Client: The target is a BolA family transcriptional regulator from Fastidiosibacteraceae, or possibly one domain of it.

Its sequence is: MNTLEKEIIDKLEKAFSPSTLELIDETHKHQKHKQFQAGKSHFKLRIASEQLSSLSTLKAHQAIYTCLGELMQTQIHALSIQIDKS

The starting design is a 66-residue minibinder: QQQQQQQGQGLAARKELELQRLLRYILRGYAGDPHGRKQLRRILREFEEELRRIRAAAARAQQQQQ

Backbone model:
């Protein structure tokens, strides 16, 4: 697990104490497009927590993007989020 | 300074900008996910509802001023 993945996981664990947390690097699935925005990662996130389940889907997305902060601008090109209910 | 004495309007504009920025992140994330369509539709409905709430609060603030 690389440094970026560990930082993402650590931030989410501290913020939401999730019962489920999976982060999948999907950058290789975009290899035929990597020539345009090379150097940034594509992730799929699966997460479940009581805190996120108490929010609307929109607000839960907002909370996650806010938690990751500048990573969304500098390191993460795209983040697909699946919020499981608890 | 109190240039934000029109705080209902200034707050509403900031909230709308933040909401639009959020939607851009969401759309980019879902662009490569064929299974996210139901969740995206839910998000779009919630986006419209939140936008209506922001605008209603701004309208009430204007009525309070006169």
């Amino acid at each position: 697990m690389n440094t970026l993945e560990k930082e993402i996981i650590d931030k989410l664990e501290k913020a939401f104490s999730p019962s489920t947390l999976e982060l999948i690097d999907e950058t290789h699935k975009h290899q035929k497009h990597k020539q345009f925005q090379a150097g940034k990662s594509h992730f799929k996130l699966r997460i479940a927590s009581e805190q996120l389940s108490s929010l609307s889907t929109l607000k839960a997305h907002q909370a996650i993007y806010t938690c990751l902060g500048e990573l969304m601008q500098t390191q993460i090109h795209a983040l697909s989020i699946q919020i499981d209910k608890s | 300074q109190q240039q934000q004495q029109q705080q209902g309007q200034g707050l509403a504009a900031r909230k709308e900008l933040e909401l639009q920025r959020l939607l851009r992140y969401i759309l980019r994330g879902y662009a490569g996910d064929p299974h996210g369509r139901k969740q995206l539709r839910r998000i779009l409905r919630e986006f419209e509802e939140e936008l209506r709430r922001i605008r209603a609060a701004a309208a009430r603030a204007q009525q309070q001023q006169q």

Where does it sit on the target?

Consultant: Its two helices lie against a helical stretch of the target that includes T57, L58, H61, Q62 and Y65, and reach a strand running from A78 to I81. The site mixes nonpolar surface with hydrogen-bonding groups. Every structure and binding outcome here is a computed prediction, with nothing measured in an assay. Each variant edits the binder and is compared with the reference, the best design so far.

Client: What's the likely effect of L to Q at position 22, Q to L at position 39 and R to H at position 42?

Consultant: Likely a loss in binding. Binder L22 rests against target L58, H61, Q62 and Y65. Glutamine adds a hydrogen bond to Q62 but gives up L58 and H61. The new side chains at 39 and 42 only graze target T57. Thinner packing may be the cause, though no single edit can be blamed.

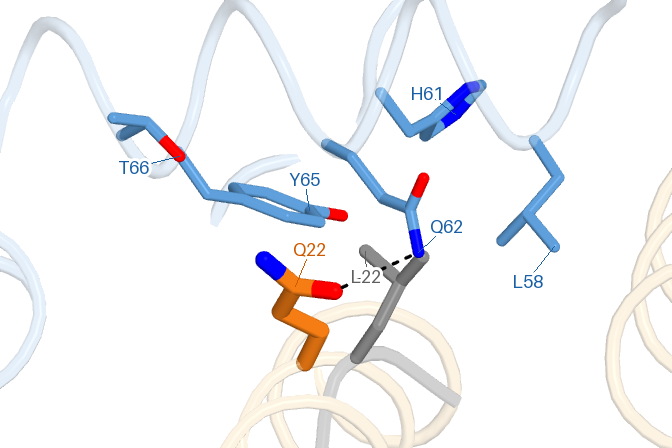
L to Q at position 22, with the old side chain gray, the new one orange and target L58, H61, Q62, Y65 and T66 blue. Each close-up shows one of several predicted models, with close polar atoms joined by dashes; a bond that most other predictions lack is treated as absent in the text.

Client: Is the target predicted to be bound less tightly after R to E at position 37?

Consultant: No, about equally tightly. This position on the second helix has no lasting target contact with either residue, which probably explains why reversing its charge matters little. The edit is not kept.

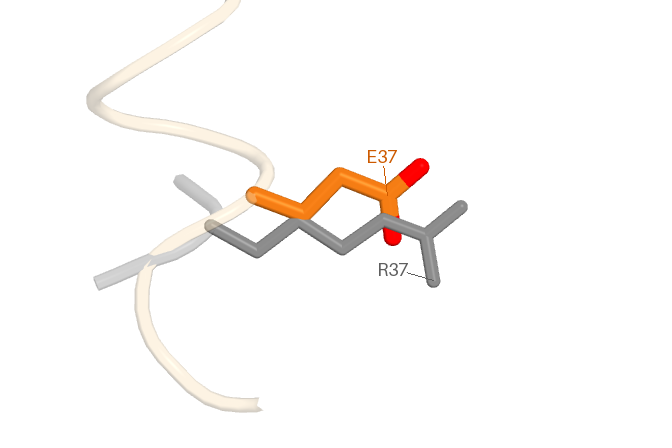
R to E at position 37, with no target residue near enough to draw.

Client: Does I to Q at position 26 weaken the predicted interaction?

Consultant: Yes, it weakens it greatly. Binder I26, on the first helix, lies against target H61 and Y65, and with glutamine the binder has no reliable placement. A long polar side chain is probably ill suited to the space beside those rings, where it would have to shed water.

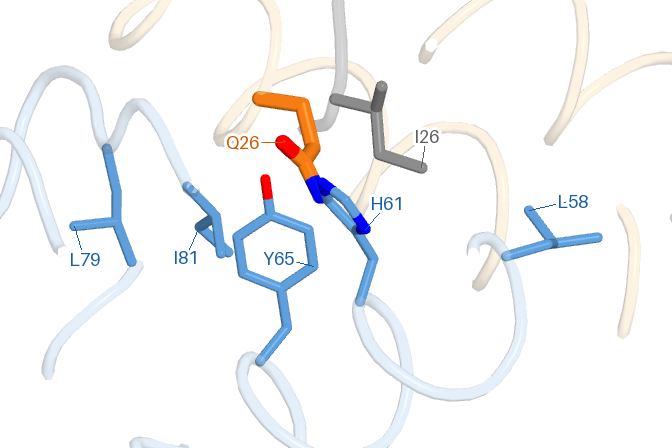
I to Q at position 26, overlaid on the reference pose near target L58, H61 and Y65.

Client: Any predicted binding penalty from L to Y at position 22, R to T at position 28 and D to Q at position 33?

Consultant: Yes, a penalty. Binder Y22 reaches target T66 with a hydrogen bond but leaves L58 and H61. Binder T28 still meets target A78, while Q33, in the loop, touches target S80 without the hydrogen bond that aspartate makes. The bond from binder Y25 to target Q73 also goes. Together these losses seem to outweigh the new bond.

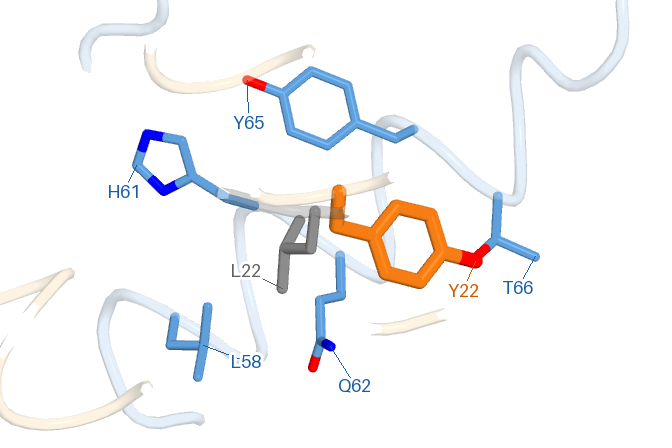
L to Y at position 22, beside target L58, H61, Q62, Y65 and T66.

Client: What's the likely effect of G to Y at position 29, Q to Y at position 39 and F to V at position 47?

Consultant: Likely a large loss in binding, with no trustworthy pose to read. In the reference, binder G29 skims the target strand at A78 to S80, Q39 meets target T57 and H61, and F47 brushes target L58. A tyrosine ring may not fit where glycine faces the strand, but the other edits could contribute.

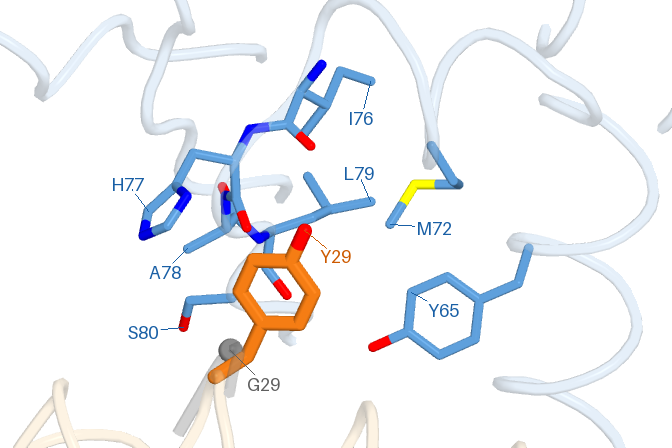
G to Y at position 29, overlaid on the reference pose near target Y65, A78, L79 and S80.

Client: Should we expect looser binding after D to Q at position 33, I to F at position 43 and E to D at position 46?

Consultant: Yes, far looser in the prediction. Binder D46 keeps the hydrogen bonds to the backbone of target T57 and L58, but this shorter side chain no longer lies against S56 and T57. Binder F43 trades target T57 for L58, and Q33 loses the bond to target S80. The second helix seems to lose its seat on T57, though the edits cannot be separated.

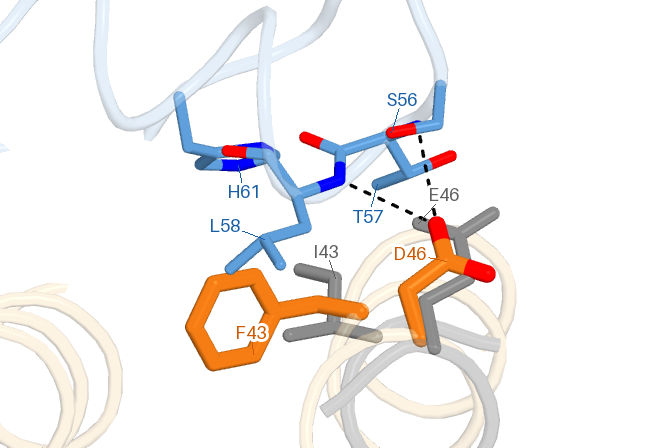
E to D at position 46 and I to F at position 43, with target S56, T57, L58 and H61.

Client: Do Q to N at position 5, L to I at position 22 and Q to L at position 39 weaken the modelled interaction?

Consultant: No, it is essentially unaffected, and the reference stays. Position 5 has no steady contact. Binder I22 keeps target Q62 and Y65 while losing L58 and H61, and binder L39 keeps target T57. Binder Y30 gains contact with target S80, which may offset the lost packing.

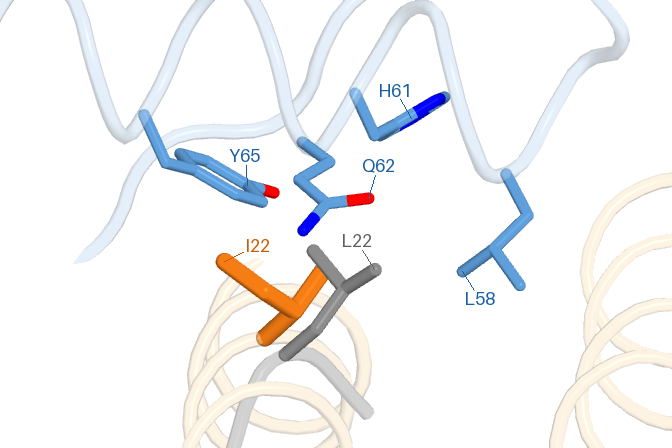
L to I at position 22, among target L58, H61, Q62 and Y65.

Client: Any expected penalty from R to V at position 28, E to R at position 46 and F to I at position 47?

Consultant: Yes, a heavy penalty, and the predicted pose becomes uncertain. In the reference, binder R28 touches target A78, and E46 bonds to the backbone of target T57 and L58. A carboxylate suits the exposed NH groups at the start of a helix, and arginine cannot accept those bonds. That is a plausible cause, though not an isolated one.

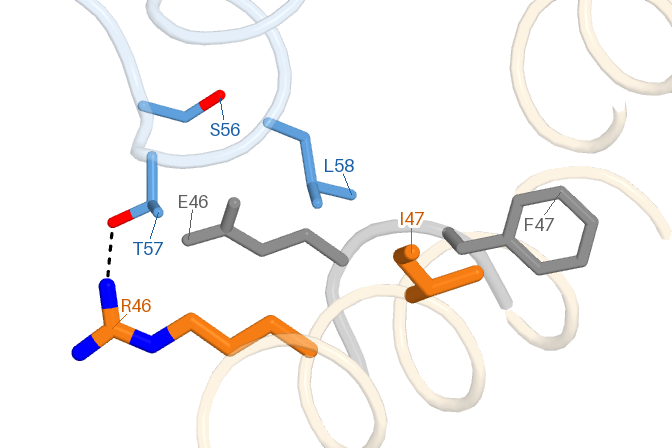
E to R at position 46 and F to I at position 47, near target S56, T57 and L58.

Client: What's the likely effect of I to A at position 26, R to G at position 28 and E to R at position 50?

Consultant: Likely a large loss in binding. No dependable pose emerges, so only the old contacts offer clues. Binder I26 meets target H61 and Y65, R28 meets target A78, and E50 forms a salt bridge with target K59. Arginine could repel that lysine and glycine could loosen the helix, but each edit's share is unknown.

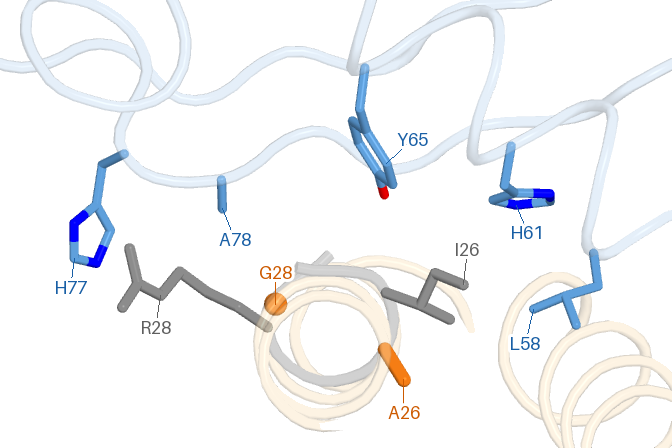
I to A at position 26 and R to G at position 28, overlaid on the reference pose near target H61, Y65 and A78.

Client: Will the target be bound less tightly, as modelled, after R to N at position 21, Y to I at position 30 and E to I at position 50?

Consultant: Yes, less tightly. Binder Y30 hydrogen-bonds to target H61 and the backbone of I81, whereas isoleucine has no hydroxyl and holds no contact. Binder I50 drops the salt bridge to target K59, and N21 loses a faint touch on target Q73. The missing polar links are the likeliest explanation.

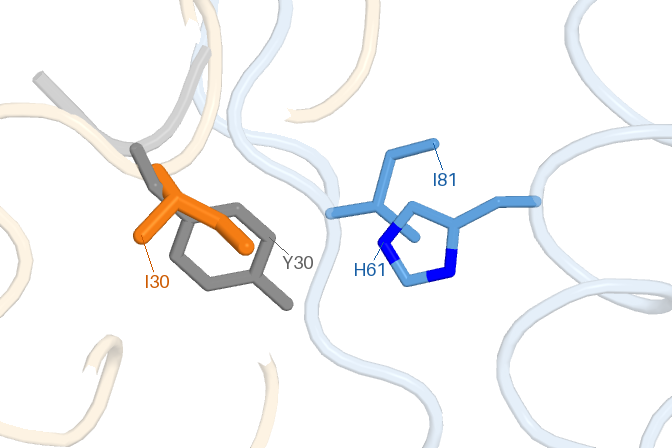
Y to I at position 30, with target H61 and I81.

Client: Do D to T at position 33, Q to Y at position 39 and E to V at position 50 weaken the predicted interaction?

Consultant: Yes, severely. Binder Y39 still lies against target T57 and H61, but T33 loses target S80 and V50 cannot pair with target K59. Binder E46 also loses its bond to the backbone of target T57. Polar links disappear at separate parts of the interface, and their costs may add up.

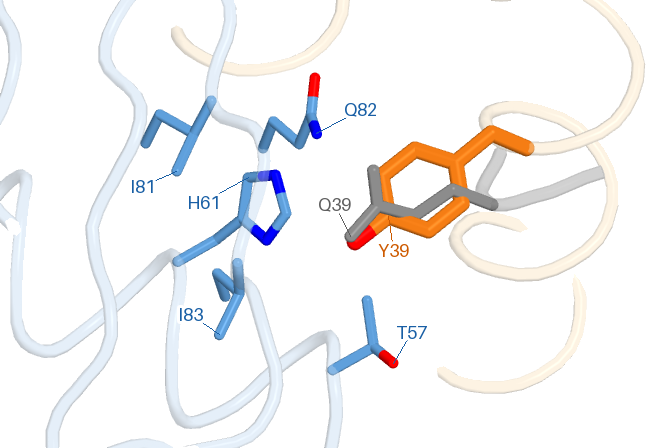
Q to Y at position 39, near target T57, H61 and I81.

Client: Any predicted binding penalty from I to A at position 26 alone?

Consultant: None; it's a bonus, and this becomes the reference. Alanine gives up isoleucine's packing against target H61 and Y65, and its backbone hydrogen-bonds to Y65. Binder L19 now meets target L58, Y30 meets target S80 and E46 bonds to target S56, although Y25 loses its bond to target Q73. The smaller side chain probably lets the helix settle closer. The earlier loss involving this edit therefore seems to depend on its companions.

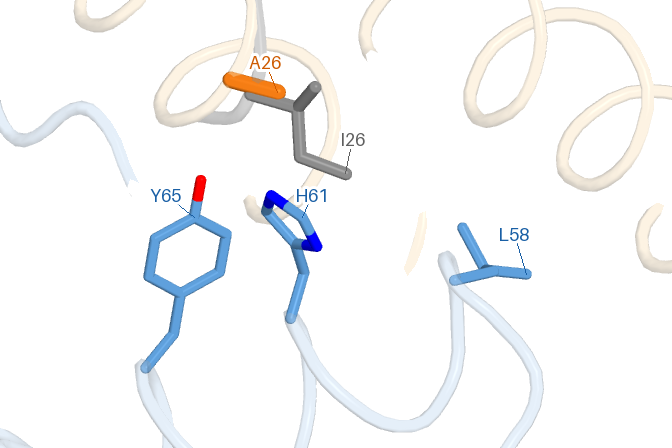
I to A at position 26, beside target L58, H61 and Y65.

Client: What's the likely effect of Y to R at position 25, A to T at position 26 and Y to F at position 30?

Consultant: Likely a loss in binding. Binder R25 keeps target Y65 but loses M72, and T26 hydrogen-bonds to that same tyrosine. Binder F30, lacking the hydroxyl, makes no bond to target H61 or I81 and only brushes them. Either tyrosine edit could account for the loss, as could the extra bulk at 26.

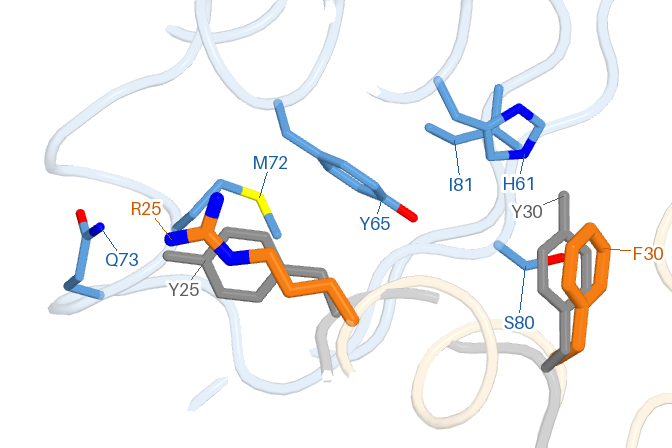
Y to R at position 25 and Y to F at position 30, with target H61, Y65, M72 and I81.

Client: Should we expect looser binding after Y to T at position 25, A to H at position 26 and G to R at position 29?

Consultant: Yes, much looser, with no convincing placement predicted. In the reference, binder Y25 covers target Y65 and M72, while the small A26 and G29 face target Y65 and the strand. Histidine and arginine probably crowd that close approach, and threonine offers less surface than an aromatic ring.

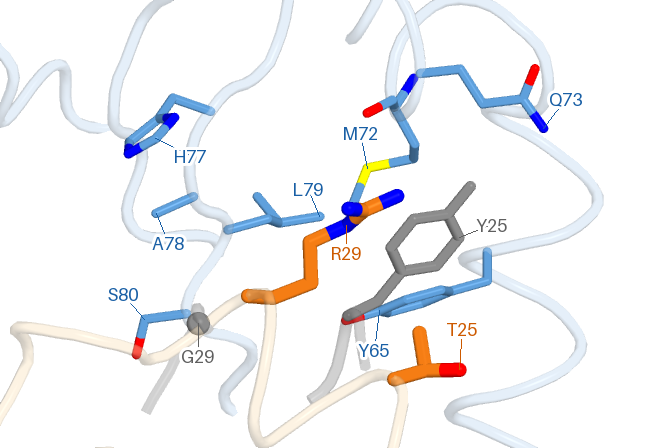
G to R at position 29 and Y to T at position 25, near target Y65, M72, A78 and S80.

Client: Do L to V at position 22, Q to L at position 39 and F to Y at position 47 weaken the modelled interaction?

Consultant: No, it tightens, and all three edits enter the reference. Binder V22 keeps target L58, Q62 and Y65. Binder L39 sits against target T57 and H61, which glutamine only grazes in the previous reference, and position 47 still just brushes target L58. Better packing at 39 is a candidate, but L39 also appears in earlier variants without a gain, so any benefit depends on context.

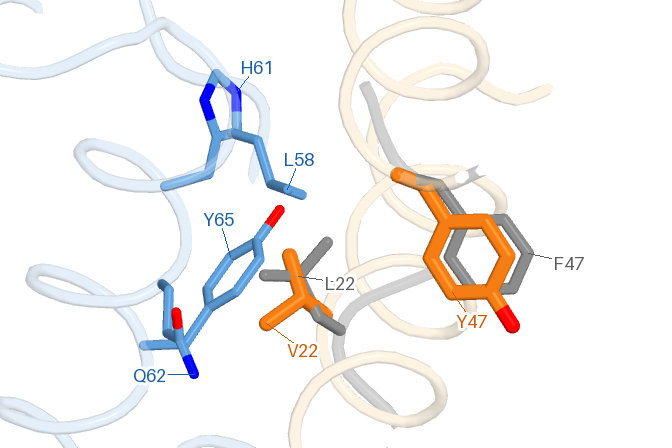
L to V at position 22 and F to Y at position 47, with target L58, H61, Q62 and Y65.

Client: Any expected penalty from G to P at position 8, G to A at position 10 and G to A at position 29?

Consultant: None; it's a predicted bonus, and this is the new reference. Positions 8 and 10 have no steady target contact. Binder A29 now rests on target S80 and Y30 adds packing against target H61, though the A26 backbone bond and the R28 contact go. A methyl may fill a gap too small for tyrosine or arginine. Alanine also favors helices more than glycine does, so the credit may be shared.

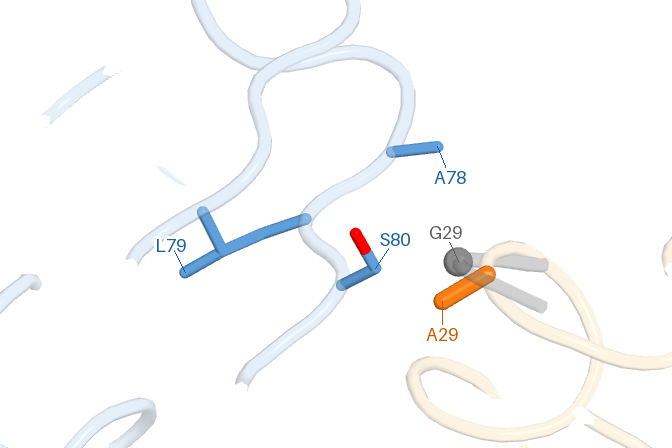
G to A at position 29, facing target A78, L79 and S80.

Client: What's the likely effect of V to L at position 22, Y to F at position 30 and A to G at position 61?

Consultant: Likely a large loss in binding. Binder L22 adds contact with target L58, and the binder's position 61 stays out of the interface. Binder F30 loses everything tyrosine has with target H61, S80 and I81. The missing hydroxyl is the main suspect, although glycine could also destabilize the second helix.

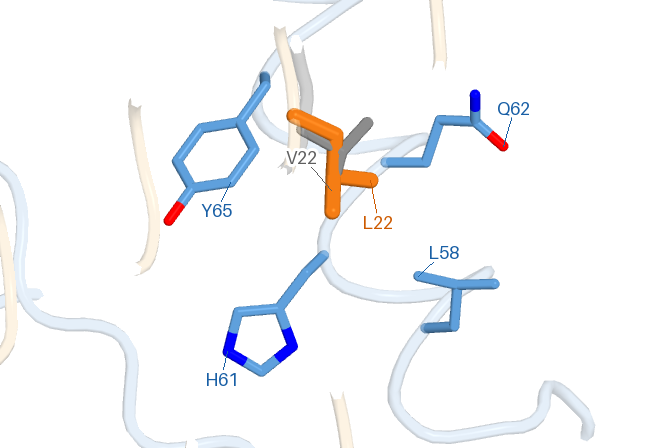
V to L at position 22, near target L58, H61, Q62 and Y65.

Client: Is the target predicted to be bound less tightly after V to L at position 22 alone?

Consultant: No, about equally tightly, so valine stays. Leucine keeps target Q62 and trades Y65 for L58, apparently an even exchange. This points to the other edits in the previous variant, most plausibly the one at position 30.

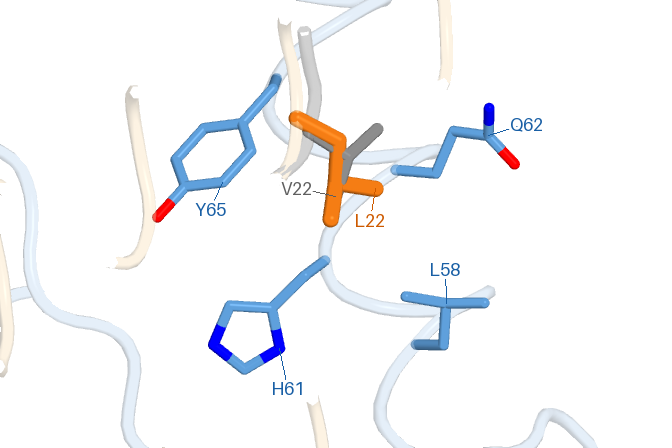
V to L at position 22 as a single edit, with target L58, H61, Q62 and Y65.

Client: Does K to Q at position 15 weaken the predicted interaction?

Consultant: No, it is essentially unaffected, and the edit is not kept. Neither side chain holds a target contact from this part of the first helix, so the charge seems dispensable.

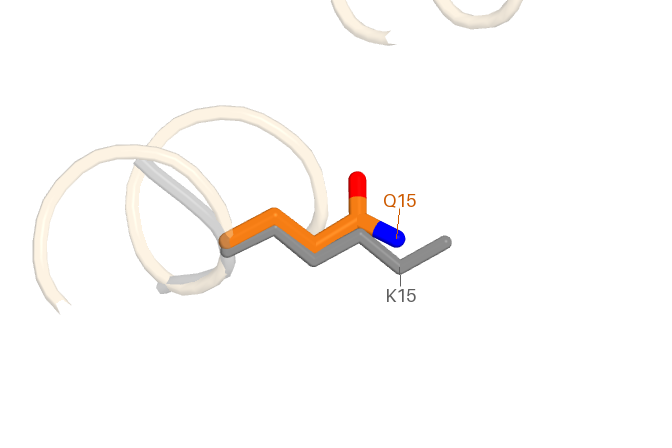
K to Q at position 15, with no target residue near enough to draw.

Client: Which design comes out best overall?

Consultant: The current reference, which carries P8, A10, V22, A26, A29, L39 and Y47. It is predicted to bind far better than the starting design, and its interface is modelled with confidence.

Its sequence is: QQQQQQQPQALAARKELELQRVLRYALRAYAGDPHGRKLLRRILREYEEELRRIRAAAARAQQQQQ

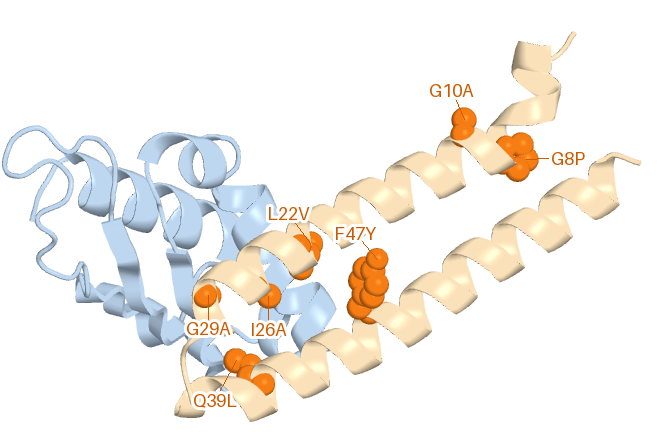
The final complex, with the target pale blue, the binder pale orange and side chains that differ from the start as orange spheres.

Client: So what does this target want from a binder?

Consultant: The predictions favor a first helix that can lie close, with alanine at 26 near target Y65 and alanine at 29 against target S80. Around them, they favor L19 on target L58, a modest aliphatic side chain such as valine or leucine at 22, and Y25 on target Y65 and M72. Binder Y30 looks central, since its hydroxyl links target H61 to the backbone of I81 and every variant replacing it fares worse.

On the second helix, they favor R42 at target T57, I43 against target T57 and H61, glutamate at 46 for the backbone of target T57 and L58, and glutamate at 50 for target K59.

They argue against glutamine at 26, large side chains at 29, removing the hydroxyl at 30, shortening or reversing the acid at 46, and giving up the acid at 33 or 50. Only the first of those warnings rests on a single edit; the others are inferred from edits made together.